Scientist: The target is uS8, a protein of the small ribosomal subunit, from Lawsonia intracellularis. The site combines loops with parts of helices and strands, and the design is an 88-residue helical minibinder.

Target sequence: MMTDPISDMLTRIRNAQLALHKDVAIPYSKIKYSIANILKEEGYINELTLNNGTITLYFKYYKGKAAIEGLRRISKSGRRVYVSTHDIPSVQNGLGICILSTSIGVIGCNKARCSKVGGELLCEVW

Starting binder: SSDDDDDDDPINYFRRQLERLRRVVEDMRGEVEDEEAAELFEEARKRLEKFAEAFEAMKKGGGASPEELYERLKAITSILRELRALLQ

Predicted starting complex, target first:
Amino acid sequence: MMTDPISDMLTRIRNAQLALHKDVAIPYSKIKYSIANILKEEGYINELTLNNGTITLYFKYYKGKAAIEGLRRISKSGRRVYVSTHDIPSVQNGLGICILSTSIGVIGCNKARCSKVGGELLCEVW
Amino acid sequence: SSDDDDDDDPINYFRRQLERLRRVVEDMRGEVEDEEAAELFEEARKRLEKFAEAFEAMKKGGGASPEELYERLKAITSILRELRALLQ
């Protein structure tokens, strides 16, 4: 069975937060590390580290509620989803973000809009 | 409607986001009851109005860059997400 590494990452995050863990270990890849950095930059996690091929995300909670309220995988190997700058969605009335793979890298939706680039819509976070 | 033309540039995006976030803030106003939530609510409201001022200045050819306005939105939405978690 083909494994979707981004789906695996999102599932690990979701499960660890449901269990109220302080952190989660994710096997390294360049794209997963880029997504993790965006989560930190957008204020969804407290910190991340990369050590010995493992990304560790340190979760942010507000009185027992995770800062990451939800995650959704959008583009998949069996059905890719590409958007122009114009079609980049607004997530959760602007309280959420989406993450795109673009010609200038893996970036958040706001940077994509600012740079006037579209790309592959990888996932949404809110 | 005329959504197609309005969605093509950052100014239309900022206008829509300002409208959306003002509605979010207004909806939350009635749910804010404790001191911690009230402090976050007031901070978010203040930052949103300063964003509106910066956006108006940018439309007139001065003031903040689009990148700076996106950073201000990021700060506002972070506060609003924390507030929403407290209100649940």

How do they meet?

Colleague: All the structures and binding effects we discuss are computed predictions, not measurements. The binder's third helix lies across the target's Cys114, Leu95 and Tyr62, while its first helix reaches Asn93 and Arg113. We compare each variant with the parent sequence, meaning the best design so far.

Scientist: How does proline 10 to glutamine, with glutamine 88 to aspartate, affect the binder?

Colleague: Pro10, in the first helix, has no lasting target contact. Gln88, at the binder's tail, rests against the target's Lys65 and hydrogen-bonds to Glu69. The variant probably underperforms the parent sequence by a wide margin. No reliable bound arrangement emerges, so contacts cannot explain the loss.

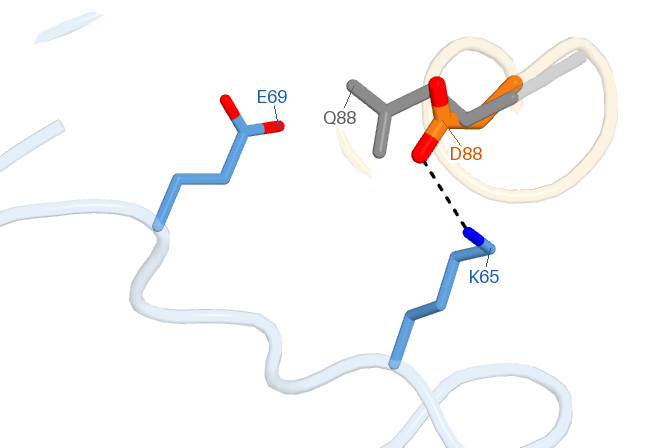
Glutamine 88 to aspartate near target Lys65 and Glu69, with the old side chain gray, the new one orange and target residues blue. These views use one predicted model apiece and draw its polar contacts as dashes; the text goes by what most predictions agree on, which may be fewer bonds.

Scientist: How does it bind with glutamate 82 to lysine and alanine 85 to isoleucine?

Colleague: Both original residues sit in the third helix against the target's Tyr62. This variant is predicted to bind more tightly and becomes the parent sequence. Both replacements still touch Tyr62, Ile85 also reaches Lys65, Ala67 and Glu69, and the binder's Arg84 now meets Leu95. Isoleucine plausibly fills space that alanine leaves empty, though either substitution could contribute.

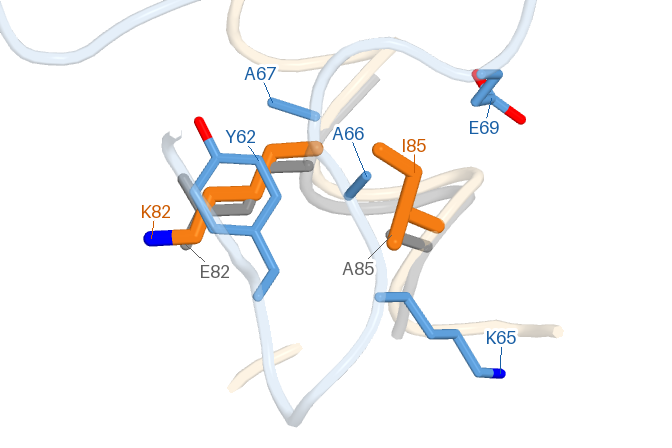
Alanine 85 to isoleucine and glutamate 82 to lysine, with target Tyr62, Lys65, Ala67 and Glu69.

Scientist: Is lysine 82 to arginine, with glutamine 88 to arginine, worth pursuing?

Colleague: Lys82 touches the target's Tyr62, while Gln88 hydrogen-bonds to Glu69 and has a backbone hydrogen bond with Lys65. No, predicted binding is much worse. Arg82 keeps its contact, and Arg88 forms a salt bridge with Glu69 but brings positive charge close to Lys65. The binder's Tyr13 and Tyr70 also lose interactions with Arg113. Repulsion and these losses may outweigh the bridge.

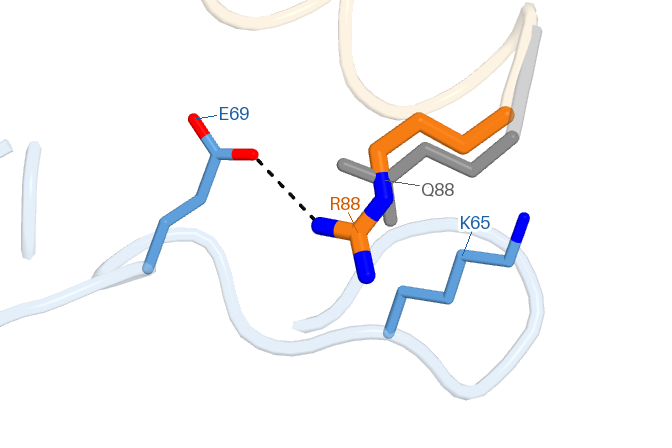
Glutamine 88 to arginine beside target Lys65 and Glu69.

Scientist: Is lysine 82 to glutamate, with arginine 84 to lysine, an upgrade or a downgrade?

Colleague: Lys82 lies against the target's Tyr62, and Arg84, on the same helix, forms a salt bridge with Glu69 and leans on Leu95. The prediction is a downgrade. Glu82 still touches Tyr62, and Lys84 keeps the bridge but misses Leu95. Charge alone may not replace arginine's broader side chain, although reverting position 82 could also matter.

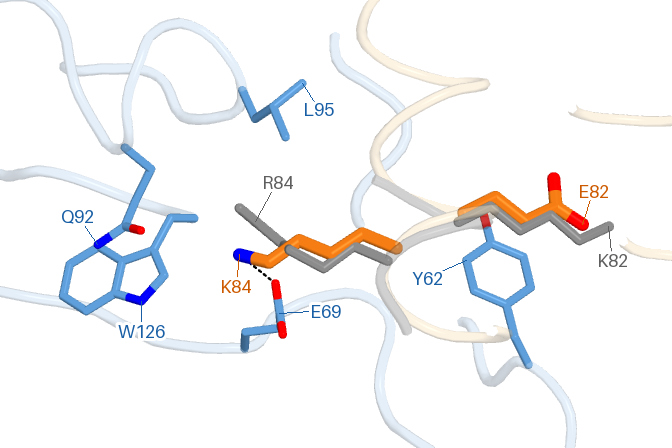
Arginine 84 to lysine and lysine 82 to glutamate, with target Tyr62, Glu69 and Leu95.

Scientist: How do arginine 84 to glutamine and glutamine 88 to aspartate affect the favorability of binding?

Colleague: Both original residues engage the target's Glu69, with Arg84 also touching Leu95 and Gln88 touching Lys65. Computed favorability drops sharply. Gln84 only grazes its neighbors, Asp88 puts negative charge beside Glu69, and distant contacts with the target's Arg113 loosen. Glu69 is probably poorly served by trading two partners for a like charge.

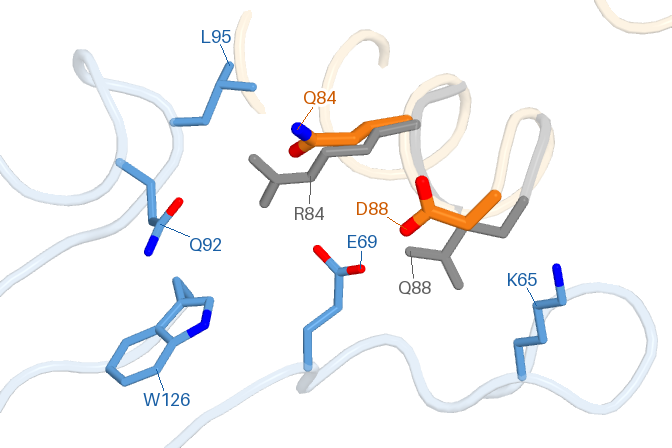
Glutamine 88 to aspartate and arginine 84 to glutamine, with target Lys65, Glu69 and Leu95.

Scientist: How do you rate aspartate 34 to glutamate with arginine 84 to aspartate?

Colleague: Asp34, in a binder loop, just brushes the target's Lys63, while Arg84 holds Glu69 and Leu95. The variant is expected to fall far below the parent sequence. Glu34 gains a salt bridge with Lys63, but Asp84 loses Leu95 and faces Glu69 with the same charge. Turning attraction into repulsion likely costs more than the loop gains.

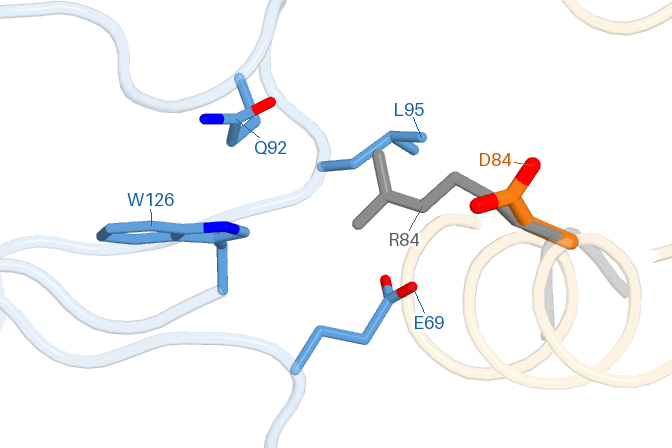
Arginine 84 to aspartate near target Glu69 and Leu95.

Scientist: Describe binding with leucine 21 to alanine and glutamine 88 to aspartate.

Colleague: Leu21, in the first helix, skims the target's Asn93 and Leu95, and Gln88 links Lys65 and Glu69. Modelled binding is much weaker. Ala21 makes no persistent contact, and Asp88 retains only the backbone bond with Lys65. Interactions with the target's Arg113 slip again. Aspartate cannot donate glutamine's hydrogen bond to Glu69, which may explain part of the loss.

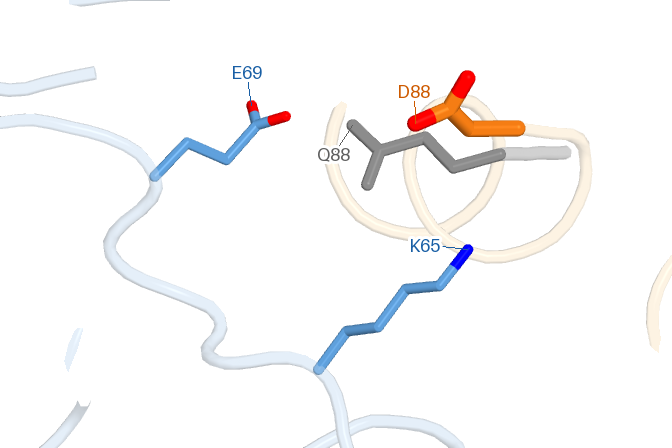
Glutamine 88 to aspartate with target Lys65 and Glu69.

Scientist: Is there any promise in arginine 84 to histidine with glutamine 88 to glutamate?

Colleague: These again replace both partners of the target's Glu69. No, the variant is predicted to bind far worse. His84 hardly reaches Glu69 or Leu95. Glu88 keeps the backbone bond with Lys65 but sets its charge near Glu69, and contacts with the target's Arg113 and Cys114 are lost. Matching glutamine's length seems insufficient, though histidine may share the blame.

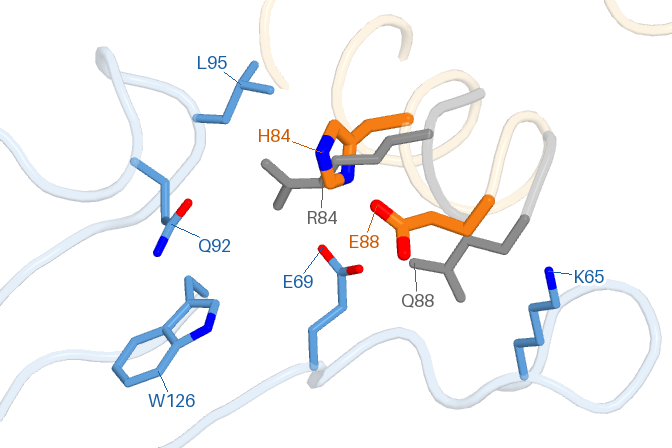
Glutamine 88 to glutamate and arginine 84 to histidine, with target Lys65, Glu69 and Leu95.

Scientist: Is aspartate 34 to tryptophan, with isoleucine 85 to valine, a step up or down?

Colleague: Asp34 scarcely meets the target's Lys63, whereas Ile85 nestles among Tyr62, Lys65, Ala67 and Glu69. It is a large predicted step down. Trp34 finds no stable partner, and Val85 keeps only Tyr62 and Lys65. The binder shifts, making some new contacts but breaking its first helix's hydrogen bonds to Ser90, Asn110 and Arg113. Valine may be too small here, or the bulky tryptophan may disturb the fit.

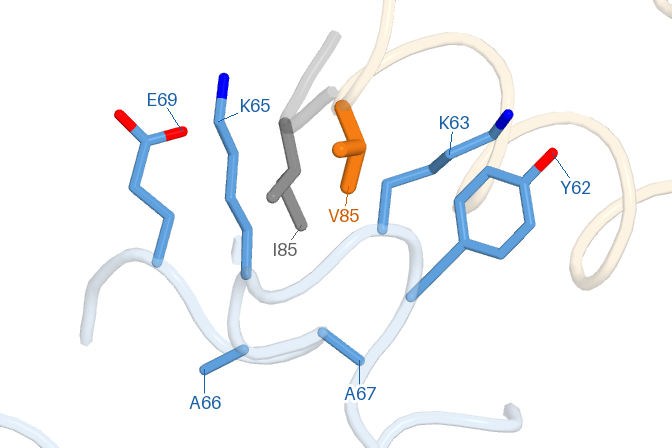
Isoleucine 85 to valine among target Tyr62, Lys65, Ala67 and Glu69.

Scientist: What happens to favorability with aspartate 9 to arginine and tyrosine 13 to tryptophan?

Colleague: Both lie in the first helix. Asp9 has no regular partner, while Tyr13 hydrogen-bonds to the target's Asn110 and Arg113 and rests against the latter. Predicted favorability rises, and this becomes the parent sequence. Arg9 reaches the target's His86, Trp13 lies against Arg113 without those hydrogen bonds, and the binder's Gln17 gains one to the Gly94 backbone. Arginine's reach and a broad aromatic ring against a positive charge could both help, but their effects are not separated.

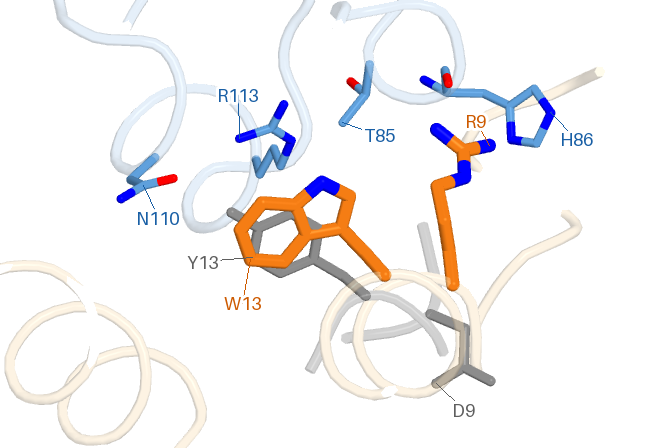
Tyrosine 13 to tryptophan and aspartate 9 to arginine, with target His86, Asn110 and Arg113.

Scientist: How does tyrosine 70 to serine, with arginine 84 to asparagine, compare?

Colleague: Tyr70, in the third helix, covers the target's Asn110, Arg113 and Cys114, and Arg84 spans Glu69 and Leu95. The variant probably underperforms the parent sequence. Both replacements make only glancing contact, although the binder's Lys74 gains a salt bridge with Glu42. The shorter side chains likely leave two patches poorly covered.

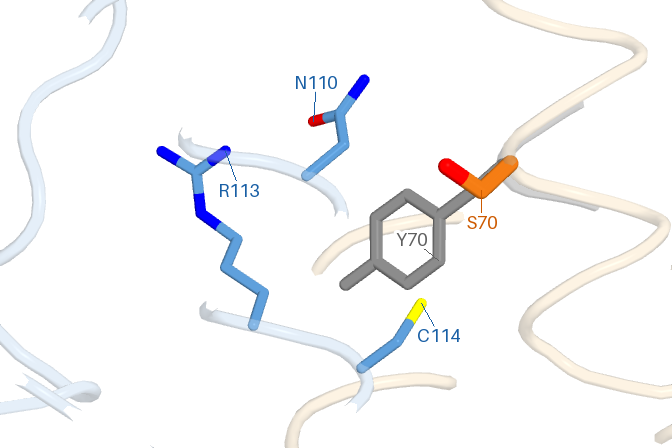
Tyrosine 70 to serine beside target Asn110, Arg113 and Cys114.

Scientist: How does a variant with arginine 20 to tyrosine and arginine 84 to serine bind?

Colleague: Arg20, in the first helix, touches the target's Asn93, and Arg84 engages Glu69 and Leu95. Binding is predicted to be far weaker. Tyr20 touches both Asn93 and Leu95, but Ser84 loses hold of the target, and the binder's bonds to Gly94 and Lys63 disappear. The added aromatic contact apparently cannot offset those losses.

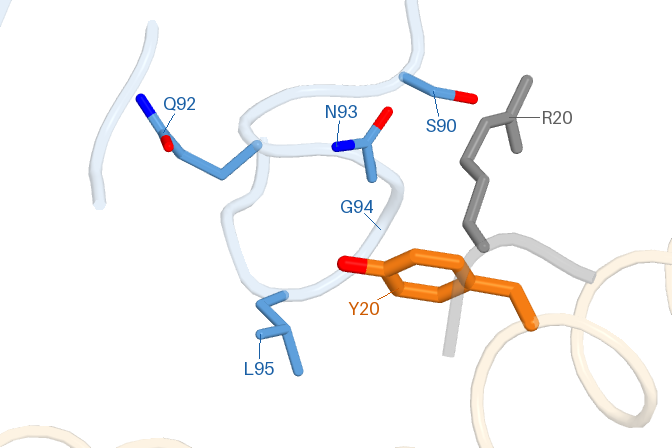
Arginine 20 to tyrosine near target Asn93, Gly94 and Leu95.

Scientist: Is tyrosine 70 to serine worth pursuing alongside arginine 81 to tryptophan?

Colleague: Tyr70 covers the patch around the target's Cys114. Arg81, further along that helix, hydrogen-bonds to Tyr44 and the backbones of Glu42 and Leu95, and presses against Tyr44 and Leu95. No, expected binding is much worse. Ser70 makes little contact, Trp81 lies against the target's Lys60, Tyr62, Ala66 and Ala67 instead, and the binder moves, taking Leu80 and Arg84 off Leu95. This suggests that Arg81's hydrogen bonds position the helix, though its substitution is not tested alone.

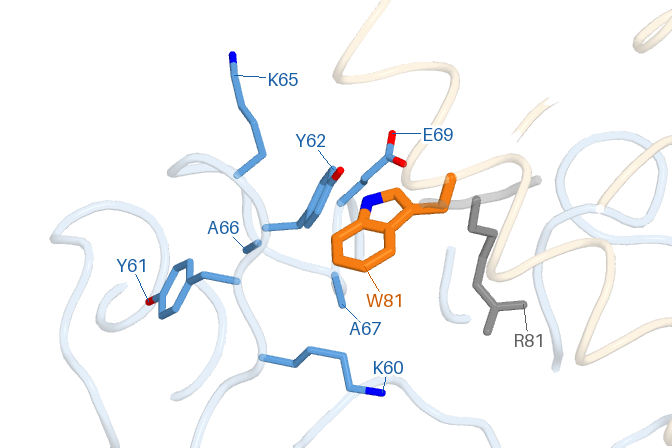
Arginine 81 to tryptophan with target Lys60, Tyr62, Ala66 and Ala67.

Scientist: Is glutamate 36 to threonine, with lysine 74 to arginine, an upgrade or a downgrade?

Colleague: Glu36, in the second helix, forms a salt bridge with the target's Lys63, and Lys74, in the third, touches Glu42. The prediction is a sideways move, so the parent sequence stays. Thr36 gives up its bridge while Arg74 makes one with Glu42. The changes may cancel, or neither bridge may matter much.

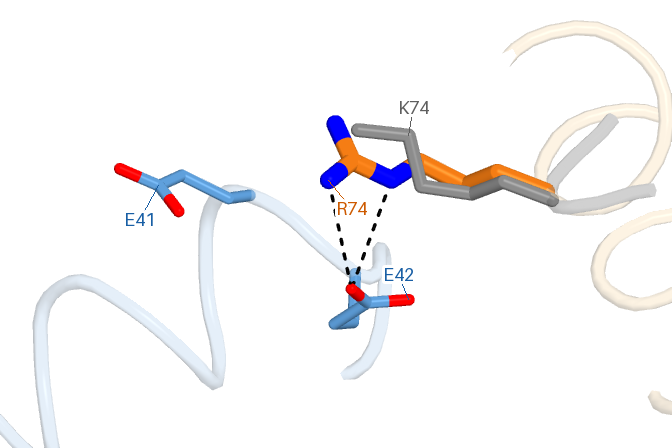
Lysine 74 to arginine beside target Glu41 and Glu42.

Scientist: How does favorability respond to tryptophan 13 to phenylalanine and glutamine 17 to threonine?

Colleague: Trp13 rests on the target's Arg113, and Gln17, a helical turn away, bonds to the Gly94 backbone. Computed favorability is essentially unaffected, and neither substitution is kept. Phe13 still meets Arg113, Thr17 loses Gly94, and the binder's Lys74 gains a hydrogen bond to the Glu41 backbone. A smaller ring seems adequate, and the Gly94 bond replaceable.

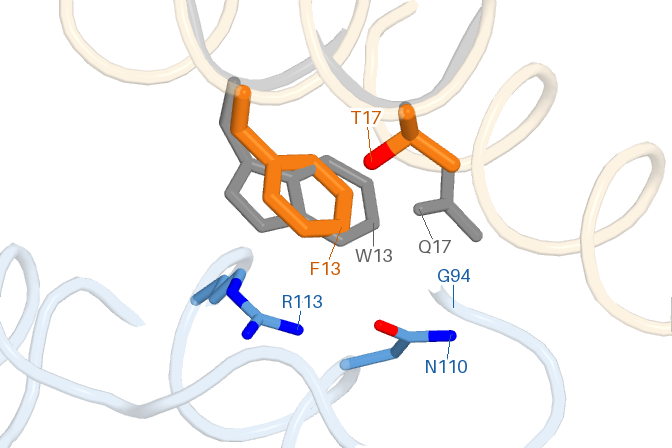
Tryptophan 13 to phenylalanine and glutamine 17 to threonine, with target Gly94, Asn110 and Arg113.

Scientist: How do you assess tyrosine 70 to phenylalanine with lysine 82 to serine?

Colleague: Tyr70 contacts the target's Asn110, Arg113 and Cys114, and Lys82 contacts Tyr62. The variant probably falls far short of the parent sequence. Phe70 loses Arg113, Ser82 still touches Tyr62, and the binder's Gln17 loses its bond to Gly94. Tyrosine's hydroxyl or lysine's length may matter, but these modest changes do not fully explain so large a drop.

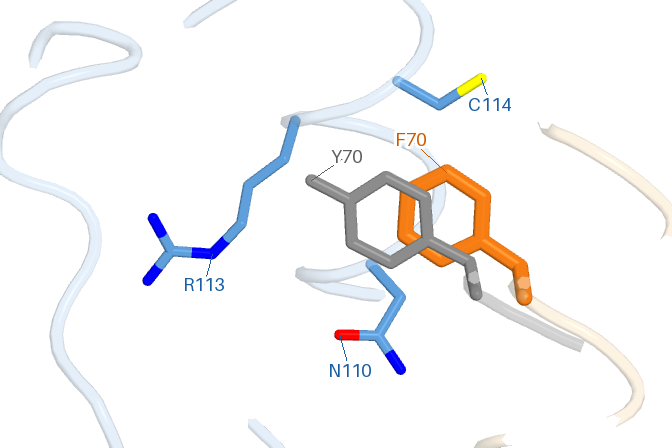
Tyrosine 70 to phenylalanine against target Asn110, Arg113 and Cys114.

Scientist: Which design comes out best overall?

Colleague: The one combining aspartate 9 to arginine, tyrosine 13 to tryptophan, glutamate 82 to lysine and alanine 85 to isoleucine. It is predicted to bind far better than the start, with a confidently modelled interface.

Final binder: SSDDDDDDRPINWFRRQLERLRRVVEDMRGEVEDEEAAELFEEARKRLEKFAEAFEAMKKGGGASPEELYERLKAITSILRKLRILLQ

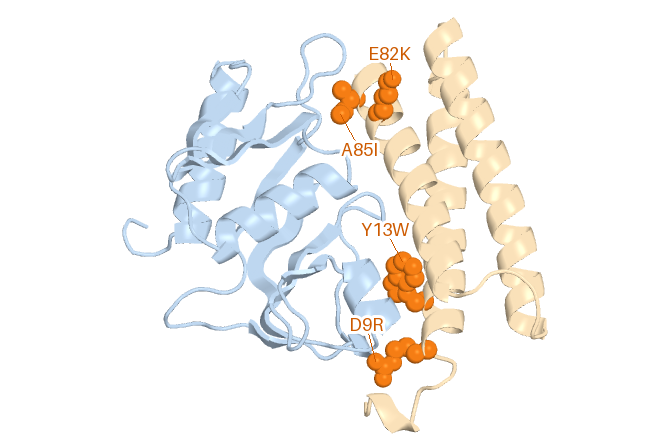
The whole final complex, with the target pale blue, the binder pale orange and side chains that differ from the start as orange spheres.

Scientist: So what does this target want from a binder?

Colleague: Substitutions come in pairs here, so individual roles are inferred. The predictions favor an interface carried by the third helix and tail: tyrosine at 70 over the target's Asn110, Arg113 and Cys114, arginine at 81 for hydrogen bonds around Tyr44, and arginine at 84 to reach both Glu69 and Leu95. They favor lysine at 82 together with a hydrophobic isoleucine at 85 beside Tyr62, and neutral glutamine at 88 between the oppositely charged Lys65 and Glu69. On the first helix, they favor arginine at 9 near His86 with an aromatic ring at 13 against Arg113.

Binder positions 17, 36 and 74 appear more tolerant. The predictions argue against either charge at 88, an acid at 84, tryptophan at 81 and smaller side chains at 70, 84 or 85.